# A minibinder on the strands and loops of a fungal lectin/glucanase fold

The binder covers a surface of strands, loops and a little helix on a concanavalin A-like lectin/glucanase from Mycosphaerellaceae. Aromatic and aliphatic side chains share this surface with acidic and other polar groups.

Target sequence: MKSFLLASLLSPLLTYAASPANPFSNYFLIGFADNGPLIRSVTTVLVLPPIDQNQTGFLKVYPELATAFDKGGSVTGTGIALLDDRNPCPNNLQDWCVGARLVFGDAQNSGDYAPAPVGSKLGVSITYDPPSKKHNIAVTVNGKLVSSLPPTSPDNLEVGRAIGFRTQIECQLDPCGTVNKHEYLDTRVVLDKKDMSFGDTAVGNKAKATWKTPDGGLTWTADKIVVEAHTYA

Starting minibinder, 76 residues: MERVRRIVERAARRFGLTLESAEEDENGYVFTLKDPDGGYAIVKVSPRVVAVFPYPEGISVERVADLRALIRRELR

Co-folded model of the target and the binder:
């Protein structure tokens, strides 16, 4: 009786929180080439966009390293906009909520979360640590460290080597409103080996960047990745 | 573009994907392949590389590698 009645009573409330048909939108991608190099590290600075008044769902904006695809892993520093008590930043539902995060299979682990005002510089640094086979993830807000998953953290996992970098806009639950035009500044990708063809893998979907290498294809930089605005239904 | 498009589209069909769009950018050709059940595979073809991105979900990681290898082989 109680489990049935609870399910019946909860059904109407759960129907107001729906996943959108197209949860992901404008993006920039680089890497993922056949027999391409592994990524040793990335650093980037996301300038956190305004949060639309119509964003009353669950919106994420983040840079991400995608790791070995046979297990489906990623490491990231994420910004979350969520206006209800599922927001991991207590007492500050009006800001972005930022933190270090990894995903591997069904595991979804994070460092501490911290509030970050609109317009803050979200610094994300991800470096593979060969001895531990884990990624050191560090997240700053305007230069101040606020979240991390170091290799020694019990919440850090081996998720495989990174093969690609991407920017993500993700509306996990409607409504997400308009995600305004935003930029990733000073993106720097360091590879395990030189590869002059790495820049040729770049793909933008309503997002643009110019990539350069100062050292024969070991390090690839983009001064800006500009992501155009997107409006969810 | 037409030869590359045909190769990519034929390979996509073997994996149950549909060619949704084909575009040229400054670095090569970009094809968006739709999984009917959701998700995409984004294919970049340039003179030096074939890259396949599962985005956001879609074909399995194992099938991404197989699709990429097939396209590279057919482009020879």
């Amino acid at each position: 009786m109680k489990s049935f009645l609870l399910a019946s009573l909860l059904s109407p409330l759960l129907t107001y929180a729906a996943s959108p048909a197209n949860p992901f939108s404008n993006y920039f991608l680089i890497g993922f080439a056949d027999n391409g190099p592994l990524i040793r590290s990335v650093t980037t600075v996301l300038v956190l966009p305004p949060i639309d008044q119509n964003q009353t769902g669950f919106l994420k904006v983040y840079p991400e390293l995608a790791t070995a695809f046979d297990k489906g892993g990623s490491v990231t520093g994420t910004g979350i906009a969520l206006l209800d008590d599922r927001n991991p930043c207590p007492n500050n539902l009006q800001d972005w909520c930022v933190g270090a995060r990894l995903v591997f299979g069904d595991a979804q682990n994070s460092g501490d979360y911290a509030p970050a005002p609109v317009g803050s510089k979200l610094g994300v640094s991800i470096t593979y640590d060969p001895p531990s086979k884990k990624h050191n993830i560090a997240v700053t807000v305007n230069g101040k460290l606020v979240s991390s998953l170091p290799p020694t953290s019990p919440d850090n996992l081996e998720v495989g080597r990174a093969i690609g970098f991407r920017t993500q806009i993700e509306c996990q639950l409607d409504p997400c409103g308009t995600v305004n035009k935003h930029e990733y500044l000073d993106t720097r990708v360091v590879l395990d080996k030189k590869d002059m063809s790495f820049g040729d893998t770049a793909v933008g979907n309503k997002a643009k960047a110019t990539w350069k290498t100062p050292d024969g294809g070991l390090t690839w930089t983009a001064d800006k990745i500009v992501v155009e605005a997107h409006t969810y239904a | 573009m037409e030869r590359v498009r045909r190769i990519v589209e034929r390979a996509a069909r073997r994996f149950g994907l549909t060619l949704e769009s084909a575009e040229e950018d400054e670095n090569g050709y970009v094809f968006t392949l739709k999984d009917p059940d959701g998700g995409y595979a984004i294919v970049k073809v340039s003179p030096r590389v074939v890259a396949v991105f599962p985005y956001p979900e879609g074909i399995s990681v194992e099938r991404v590698a197989d699709l990429r290898a097939l396209i590279r082989r057919e482009l020879r």

All structures and binding effects described here come from computation, and none is a laboratory measurement. Each trial edits the best design so far, called the template, and is compared with it. Edits always refer to binder residues.

## The polar contacts and their neighbours

Trial 1 is p.Lys44Asn, and predicted affinity is much lower. In the template, Lys44 reaches from the binder's third strand to hydrogen-bond with the backbone of target Asp200 and Ala202, lying against Thr201 and Val203 on the way. The variant has no reliable pose. Asparagine is probably too short to reach those backbone groups, and it lacks lysine's charge and long hydrocarbon stem.

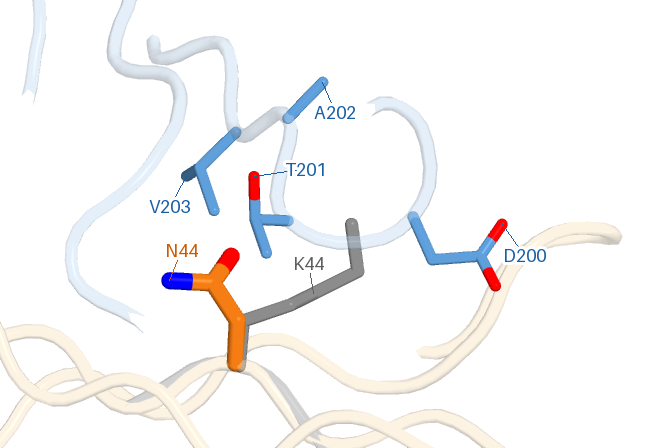
p.Lys44Asn, laid onto the template's pose near target Asp200, Thr201, Ala202 and Val203, with the old side chain gray, the new one orange and target residues blue. These views use one predicted model apiece and draw its polar contacts as dashes; some don't hold up in repeat predictions, and the text doesn't count them.

With p.Arg72Glu in trial 2, the design is expected to be a weaker binder. Arg72, on the binder's second helix, forms a salt bridge with target Asp34. The variant cannot be placed with confidence, but reversing the charge would put one carboxylate near another, so repulsion is a plausible cause.

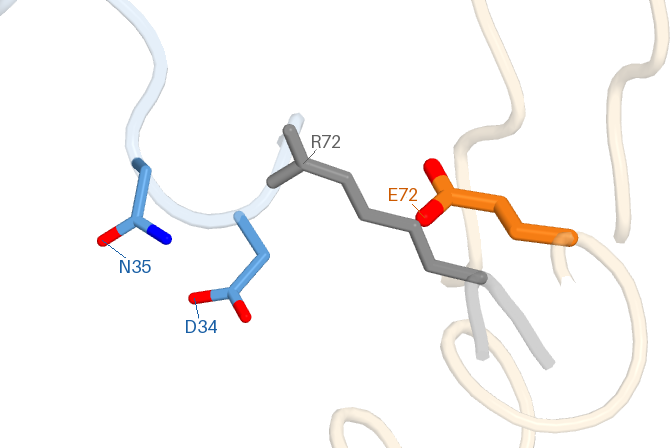
p.Arg72Glu beside target Asp34 and Asn35.

Trial 3 combines p.Ser46Asn/p.Ala51Val/p.Val64Leu and is predicted to bind worse. Ala51, on the binder's fourth strand, rests against target Thr201, while binder Ser46 and Val64 only graze target Asp200 and Phe69, respectively. All three replacements are larger and may crowd the interface, but the pose is uncertain and no single edit can be blamed.

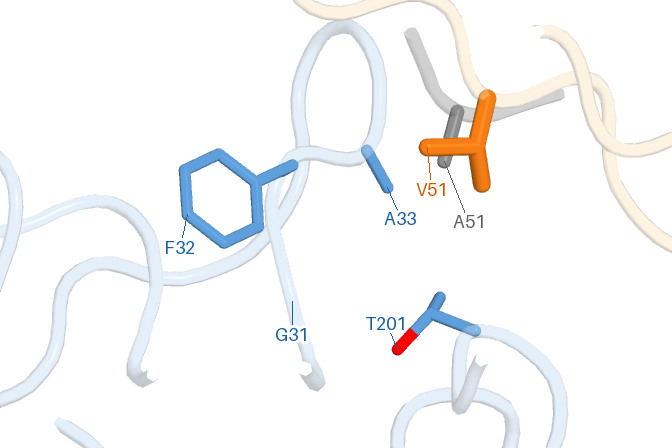
p.Ala51Val among target Gly31, Phe32, Ala33 and Thr201.

Trial 4, p.Arg48Tyr/p.Phe53Leu/p.Arg68Lys, is far less likely to bind, by the model. The binder's loop residue Arg48 pairs with target Asp200, hydrogen-bonds to the Met196 backbone and leans on Ser197. Binder Phe53 covers target Leu29 through Phe32 and Val203, and binder Arg68 forms a salt bridge with target Asp34. No dependable pose emerges. The lost charge, the lost ring and the altered basic group could each contribute.

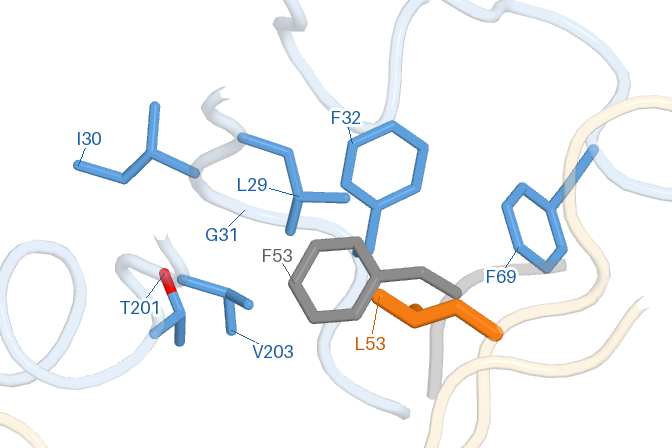
p.Phe53Leu with target Leu29, Ile30, Gly31, Phe32 and Val203.

Trial 5 tests p.Arg48Gln alone, and predicted affinity is lower. Glutamine can still donate hydrogen bonds, but it is shorter than arginine and neutral, so it cannot keep the salt bridge to target Asp200. That is a likely explanation, although the variant's position on the target is unresolved.

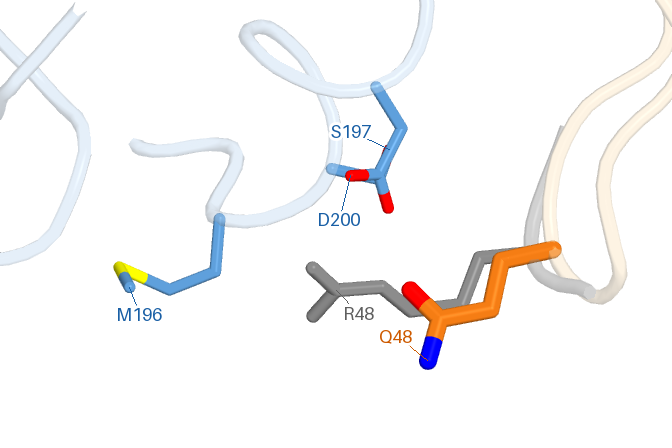
p.Arg48Gln near target Met196, Ser197 and Asp200.

## The hydrophobic face and the second helix

In trial 6, p.Val30Leu gives a design that is expected to be a much weaker binder. Val30, on the binder's second strand, sits against target Val203. The leucine variant yields no trustworthy pose. Both side chains are hydrophobic, which points to shape: leucine reaches farther and lacks the branching next to the backbone that suits valine to a strand.

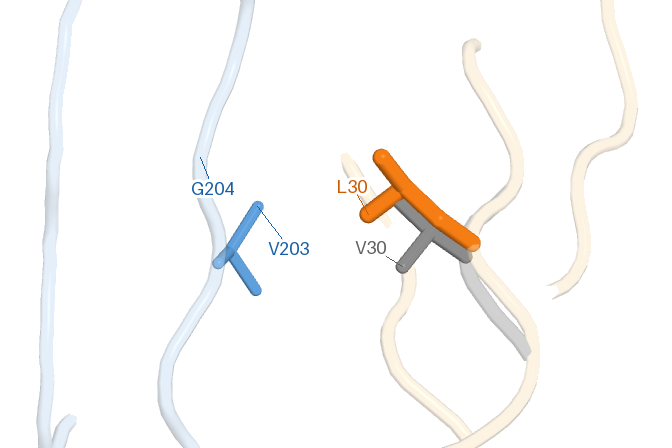
p.Val30Leu facing target Val203 and Gly204.

Trial 7 makes p.Phe53Ile, which is predicted to bind worse. The template's flat ring spreads from the fourth strand across target Leu29, Ile30, Gly31, Phe32 and Val203. Isoleucine is also nonpolar, but its smaller, branched shape probably cannot cover the same area. The model does not settle on a pose that would confirm this.

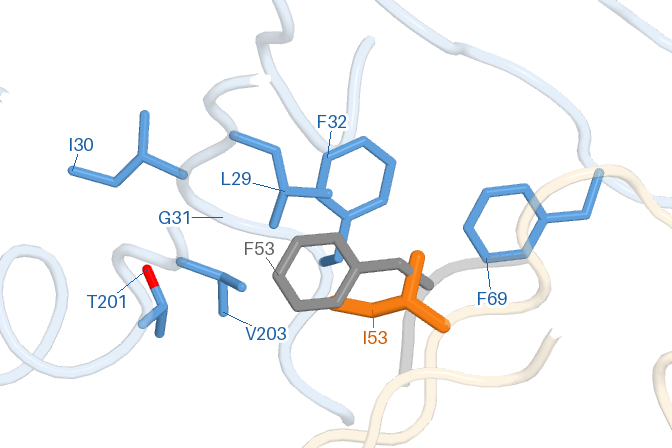
p.Phe53Ile over target Leu29, Ile30, Gly31, Phe32 and Val203.

Trial 8 introduces p.Val61Tyr, and predicted affinity is higher. From the second helix, valine touches target Phe69 and Asp70, whereas tyrosine reaches target Ala68, Gly72 and Ile163. The larger ring seems to fill space that valine leaves open.

Elsewhere, binder Arg68 gains a hydrogen bond to the target's Phe32 backbone and a contact with Ala33. Binder Ile42 and Pro54 lose touch with target Tyr27 and Phe69, respectively. The salt bridge from binder Arg72 to target Asp34 also goes, suggesting that it is dispensable and that trial 2 suffers more from the added negative charge. Tyr61 joins the template.

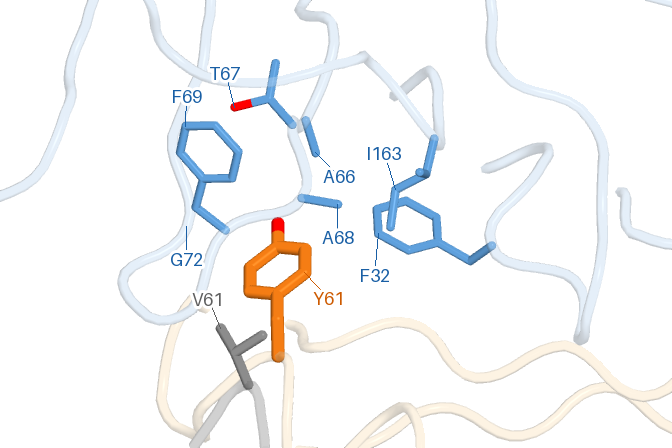
p.Val61Tyr among target Ala68, Phe69, Gly72 and Ile163.

## The fourth strand and its surroundings

Trial 9, p.Val52Ile/p.Phe53Leu/p.Glu57Lys, is predicted to bind far worse. In the template, Val52 makes a backbone-to-backbone hydrogen bond with target Phe32, Phe53 lies on the hydrophobic patch, and the loop residue Glu57 has no consistent partner. The variant finds no convincing pose. Losing the ring at 53 is a reasonable suspect after trial 7, but the three effects cannot be separated.

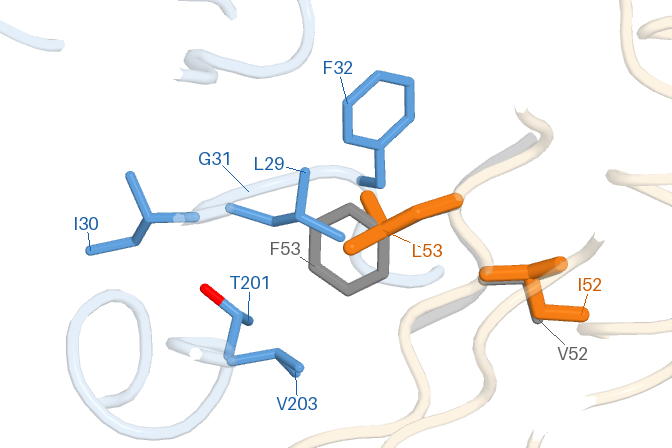
p.Val52Ile/p.Phe53Leu, laid onto the template's pose near target Leu29, Gly31, Phe32 and Val203.

Trial 10 repeats p.Arg48Gln on the current template, and the design is again less likely to bind, by the model. This time the new contacts can be read. Glutamine only brushes target Ser197 and Asp200, and both the salt bridge and the hydrogen bond to the Met196 backbone are gone. This supports the inference that the position needs reach and positive charge.

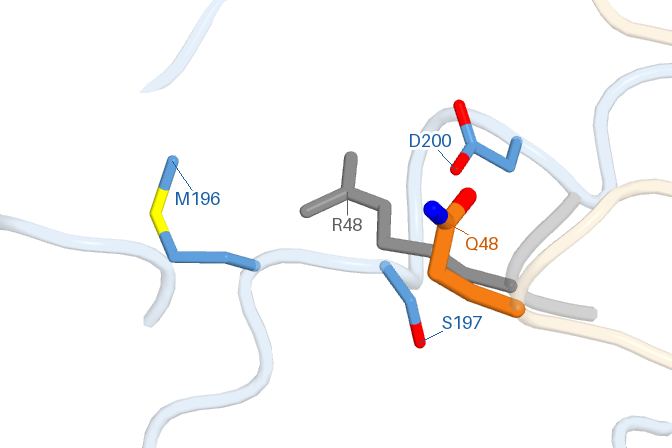
p.Arg48Gln alongside target Met196, Ser197 and Asp200.

With p.Val52Ala, trial 11 is expected to be a stronger binder. The backbone hydrogen bond to target Phe32 is the same with either residue. Binder Ser46 now meets and hydrogen-bonds to target Asp200, while binder Phe53 gains target Tyr27 and loses Ile30, Gly31 and Val203. A smaller side chain may let the strand settle differently, but the contacts do not clearly explain the gain. Ala52 is carried forward.

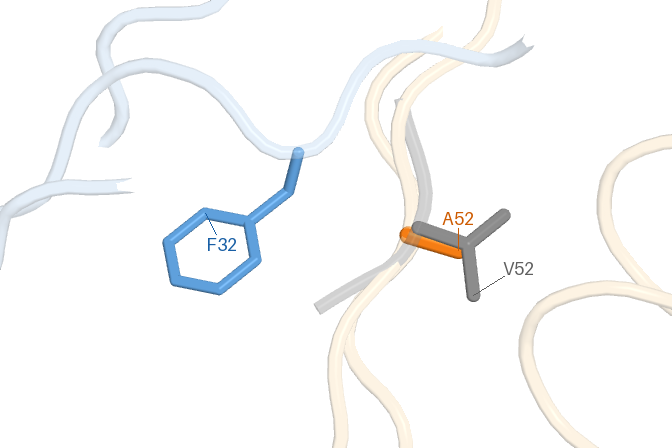
p.Val52Ala next to target Phe32.

Trial 12 is p.Tyr61Trp, and predicted affinity is essentially unchanged. In the current template, Tyr61 touches target Gly72 and hydrogen-bonds to Arg166. Tryptophan gives these up for nonpolar contacts with target Phe32 and Ile163. The exchange appears even, suggesting that this site accepts either large aromatic. The template keeps tyrosine.

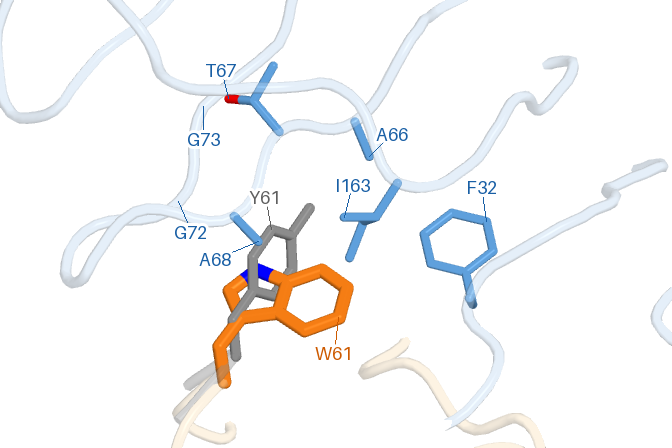
p.Tyr61Trp with target Phe32, Gly72 and Ile163.

In trial 13, p.Val49Gly/p.Glu57Thr/p.Tyr61Val makes the design far less likely to bind, by the model. Binder Val49 rests on target Ser197, Asp200 and Thr201. Binder Glu57 now has a salt bridge to target Arg166, though it also lies close to the like-charged target Glu64. The variant's pose is unreliable. Returning to Val61 undoes the edit favored in trial 8, but glycine also removes packing and may loosen the strand, and threonine drops a charge, so the loss may be shared.

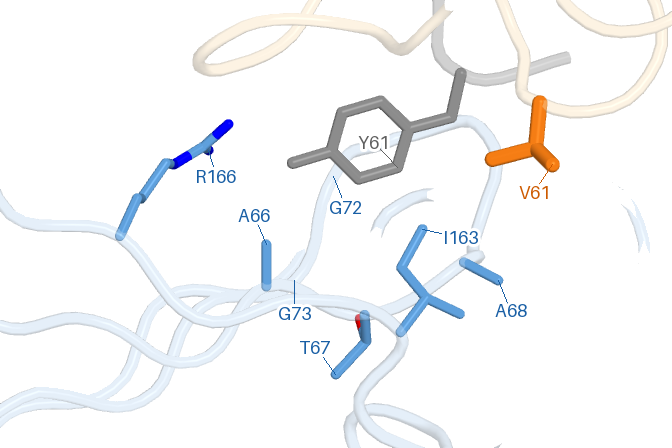
p.Tyr61Val near target Ala68, Gly72, Ile163 and Arg166.

## The flanks of the interface

Trial 14 brings together p.Ser46Thr/p.Tyr55Phe/p.Ala65Arg and is predicted to bind better. Tyr55, on the fourth strand, lies against target Phe24 and Tyr27 and hydrogen-bonds to the Ser25 backbone. Phenylalanine loses that bond, keeps both aromatic neighbours and adds target Leu29 and Arg166. Binder Thr46 makes only slight contact with target Asp200, without serine's hydrogen bond, and position 65 just skims target Asp34 before and after.

Binder Asn27 and Tyr40 gain hydrogen bonds to the backbone of target Asp200 and Phe24, respectively, and binder Ile42 gains target Leu29. Lost are the contacts of binder Val49 with target Ser197 and binder Phe53 with target Tyr27, along with the salt bridge from binder Arg68 to target Asp34. Closer nonpolar packing at 55 could help, but no edit is isolated. All three enter the template.

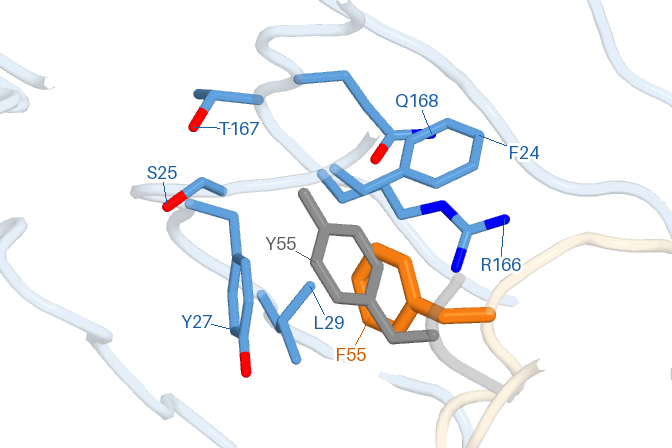
p.Tyr55Phe among target Phe24, Ser25, Tyr27, Leu29 and Arg166.

Trial 15, p.Ala52Val/p.Glu62Tyr/p.Arg68Lys, leaves predicted affinity about where it was. Val52 keeps the backbone bond to target Phe32. On the second helix, Tyr62 touches target Asp70 as glutamate does, without the like charge. Lys68 retains arginine's hydrogen bond to the target's Phe32 backbone and its contacts with Ala33 and Asp34, but loses the Ala33 hydrogen bond and the packing against Phe32.

Binder Tyr61 trades target Ile163 for Asp70, and binder Arg72 gains a bond to the target's Asp34 backbone. Relief of repulsion may offset losses elsewhere, including the reversal of p.Val52Ala. The template is unchanged.

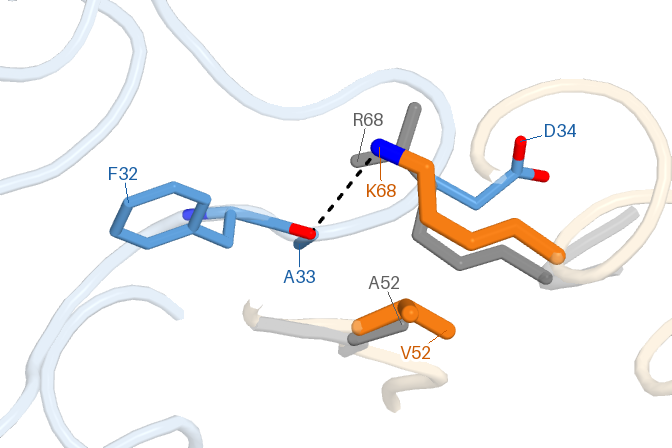
p.Ala52Val/p.Arg68Lys along target Phe32, Ala33 and Asp34.

With p.Arg48His in trial 16, the design is expected to be a weaker binder. Arginine's links to target Met196, Ser197 and Asp200 disappear, and histidine makes no lasting contact in their place. Binder Asn27 shifts its hydrogen bond from the backbone of target Asp200 to the side chain, and binder Tyr40 loses its bond to target Phe24. Like glutamine, histidine is shorter and largely neutral, which probably explains the decline.

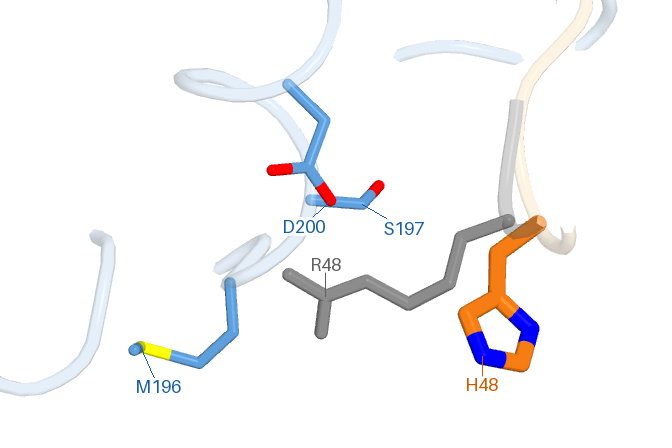
p.Arg48His near target Met196, Ser197 and Asp200.

## What the target wants from a binder

The best design overall is the template from trial 14, carrying p.Ser46Thr/p.Val52Ala/p.Tyr55Phe/p.Val61Tyr/p.Ala65Arg. It is predicted to bind far better than the starting design, and its interface is modelled with confidence.

Final sequence: MERVRRIVERAARRFGLTLESAEEDENGYVFTLKDPDGGYAIVKVTPRVVAAFPFPEGISYERVRDLRALIRRELR

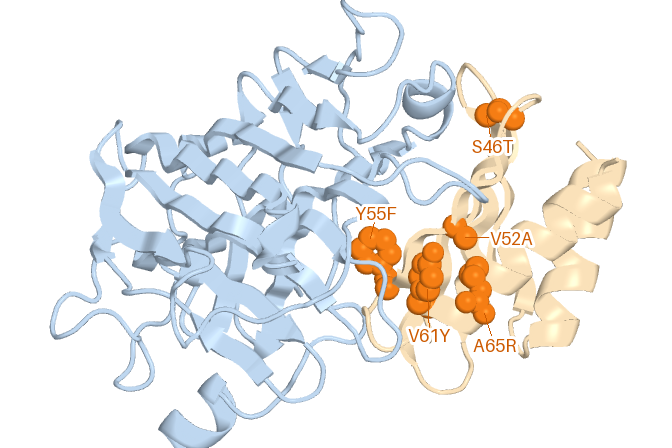
The whole final complex, with the target pale blue, the binder pale orange and side chains that differ from the start as orange spheres.

The predictions favor long, positively charged side chains near target Met196 to Ala202: Lys44 to reach the backbone and Arg48 to pair with Asp200. Binder Val30 suits the close fit against target Val203.

The binder's fourth strand carries the centre, with Val50 and Ala52 bonding backbone to backbone with target Asp34 and Phe32. Alanine is favored over valine at 52 when tested alone. Binder Phe53 supplies a broad ring, which in the final model again covers target Leu29 through Phe32 and Val203. Binder Phe55 adds another against target Phe24 and Tyr27, though its individual benefit is untested.

On the second helix, the predictions favor a large aromatic at 61 near target Ile163, with tyrosine and tryptophan about equal. A basic residue at 68 can bond to the target's Phe32 backbone.

They argue against shorter, neutral residues at binder positions 44 and 48, leucine at 30, an aliphatic replacement for the ring at 53, and a negative charge at 72 facing target Asp34.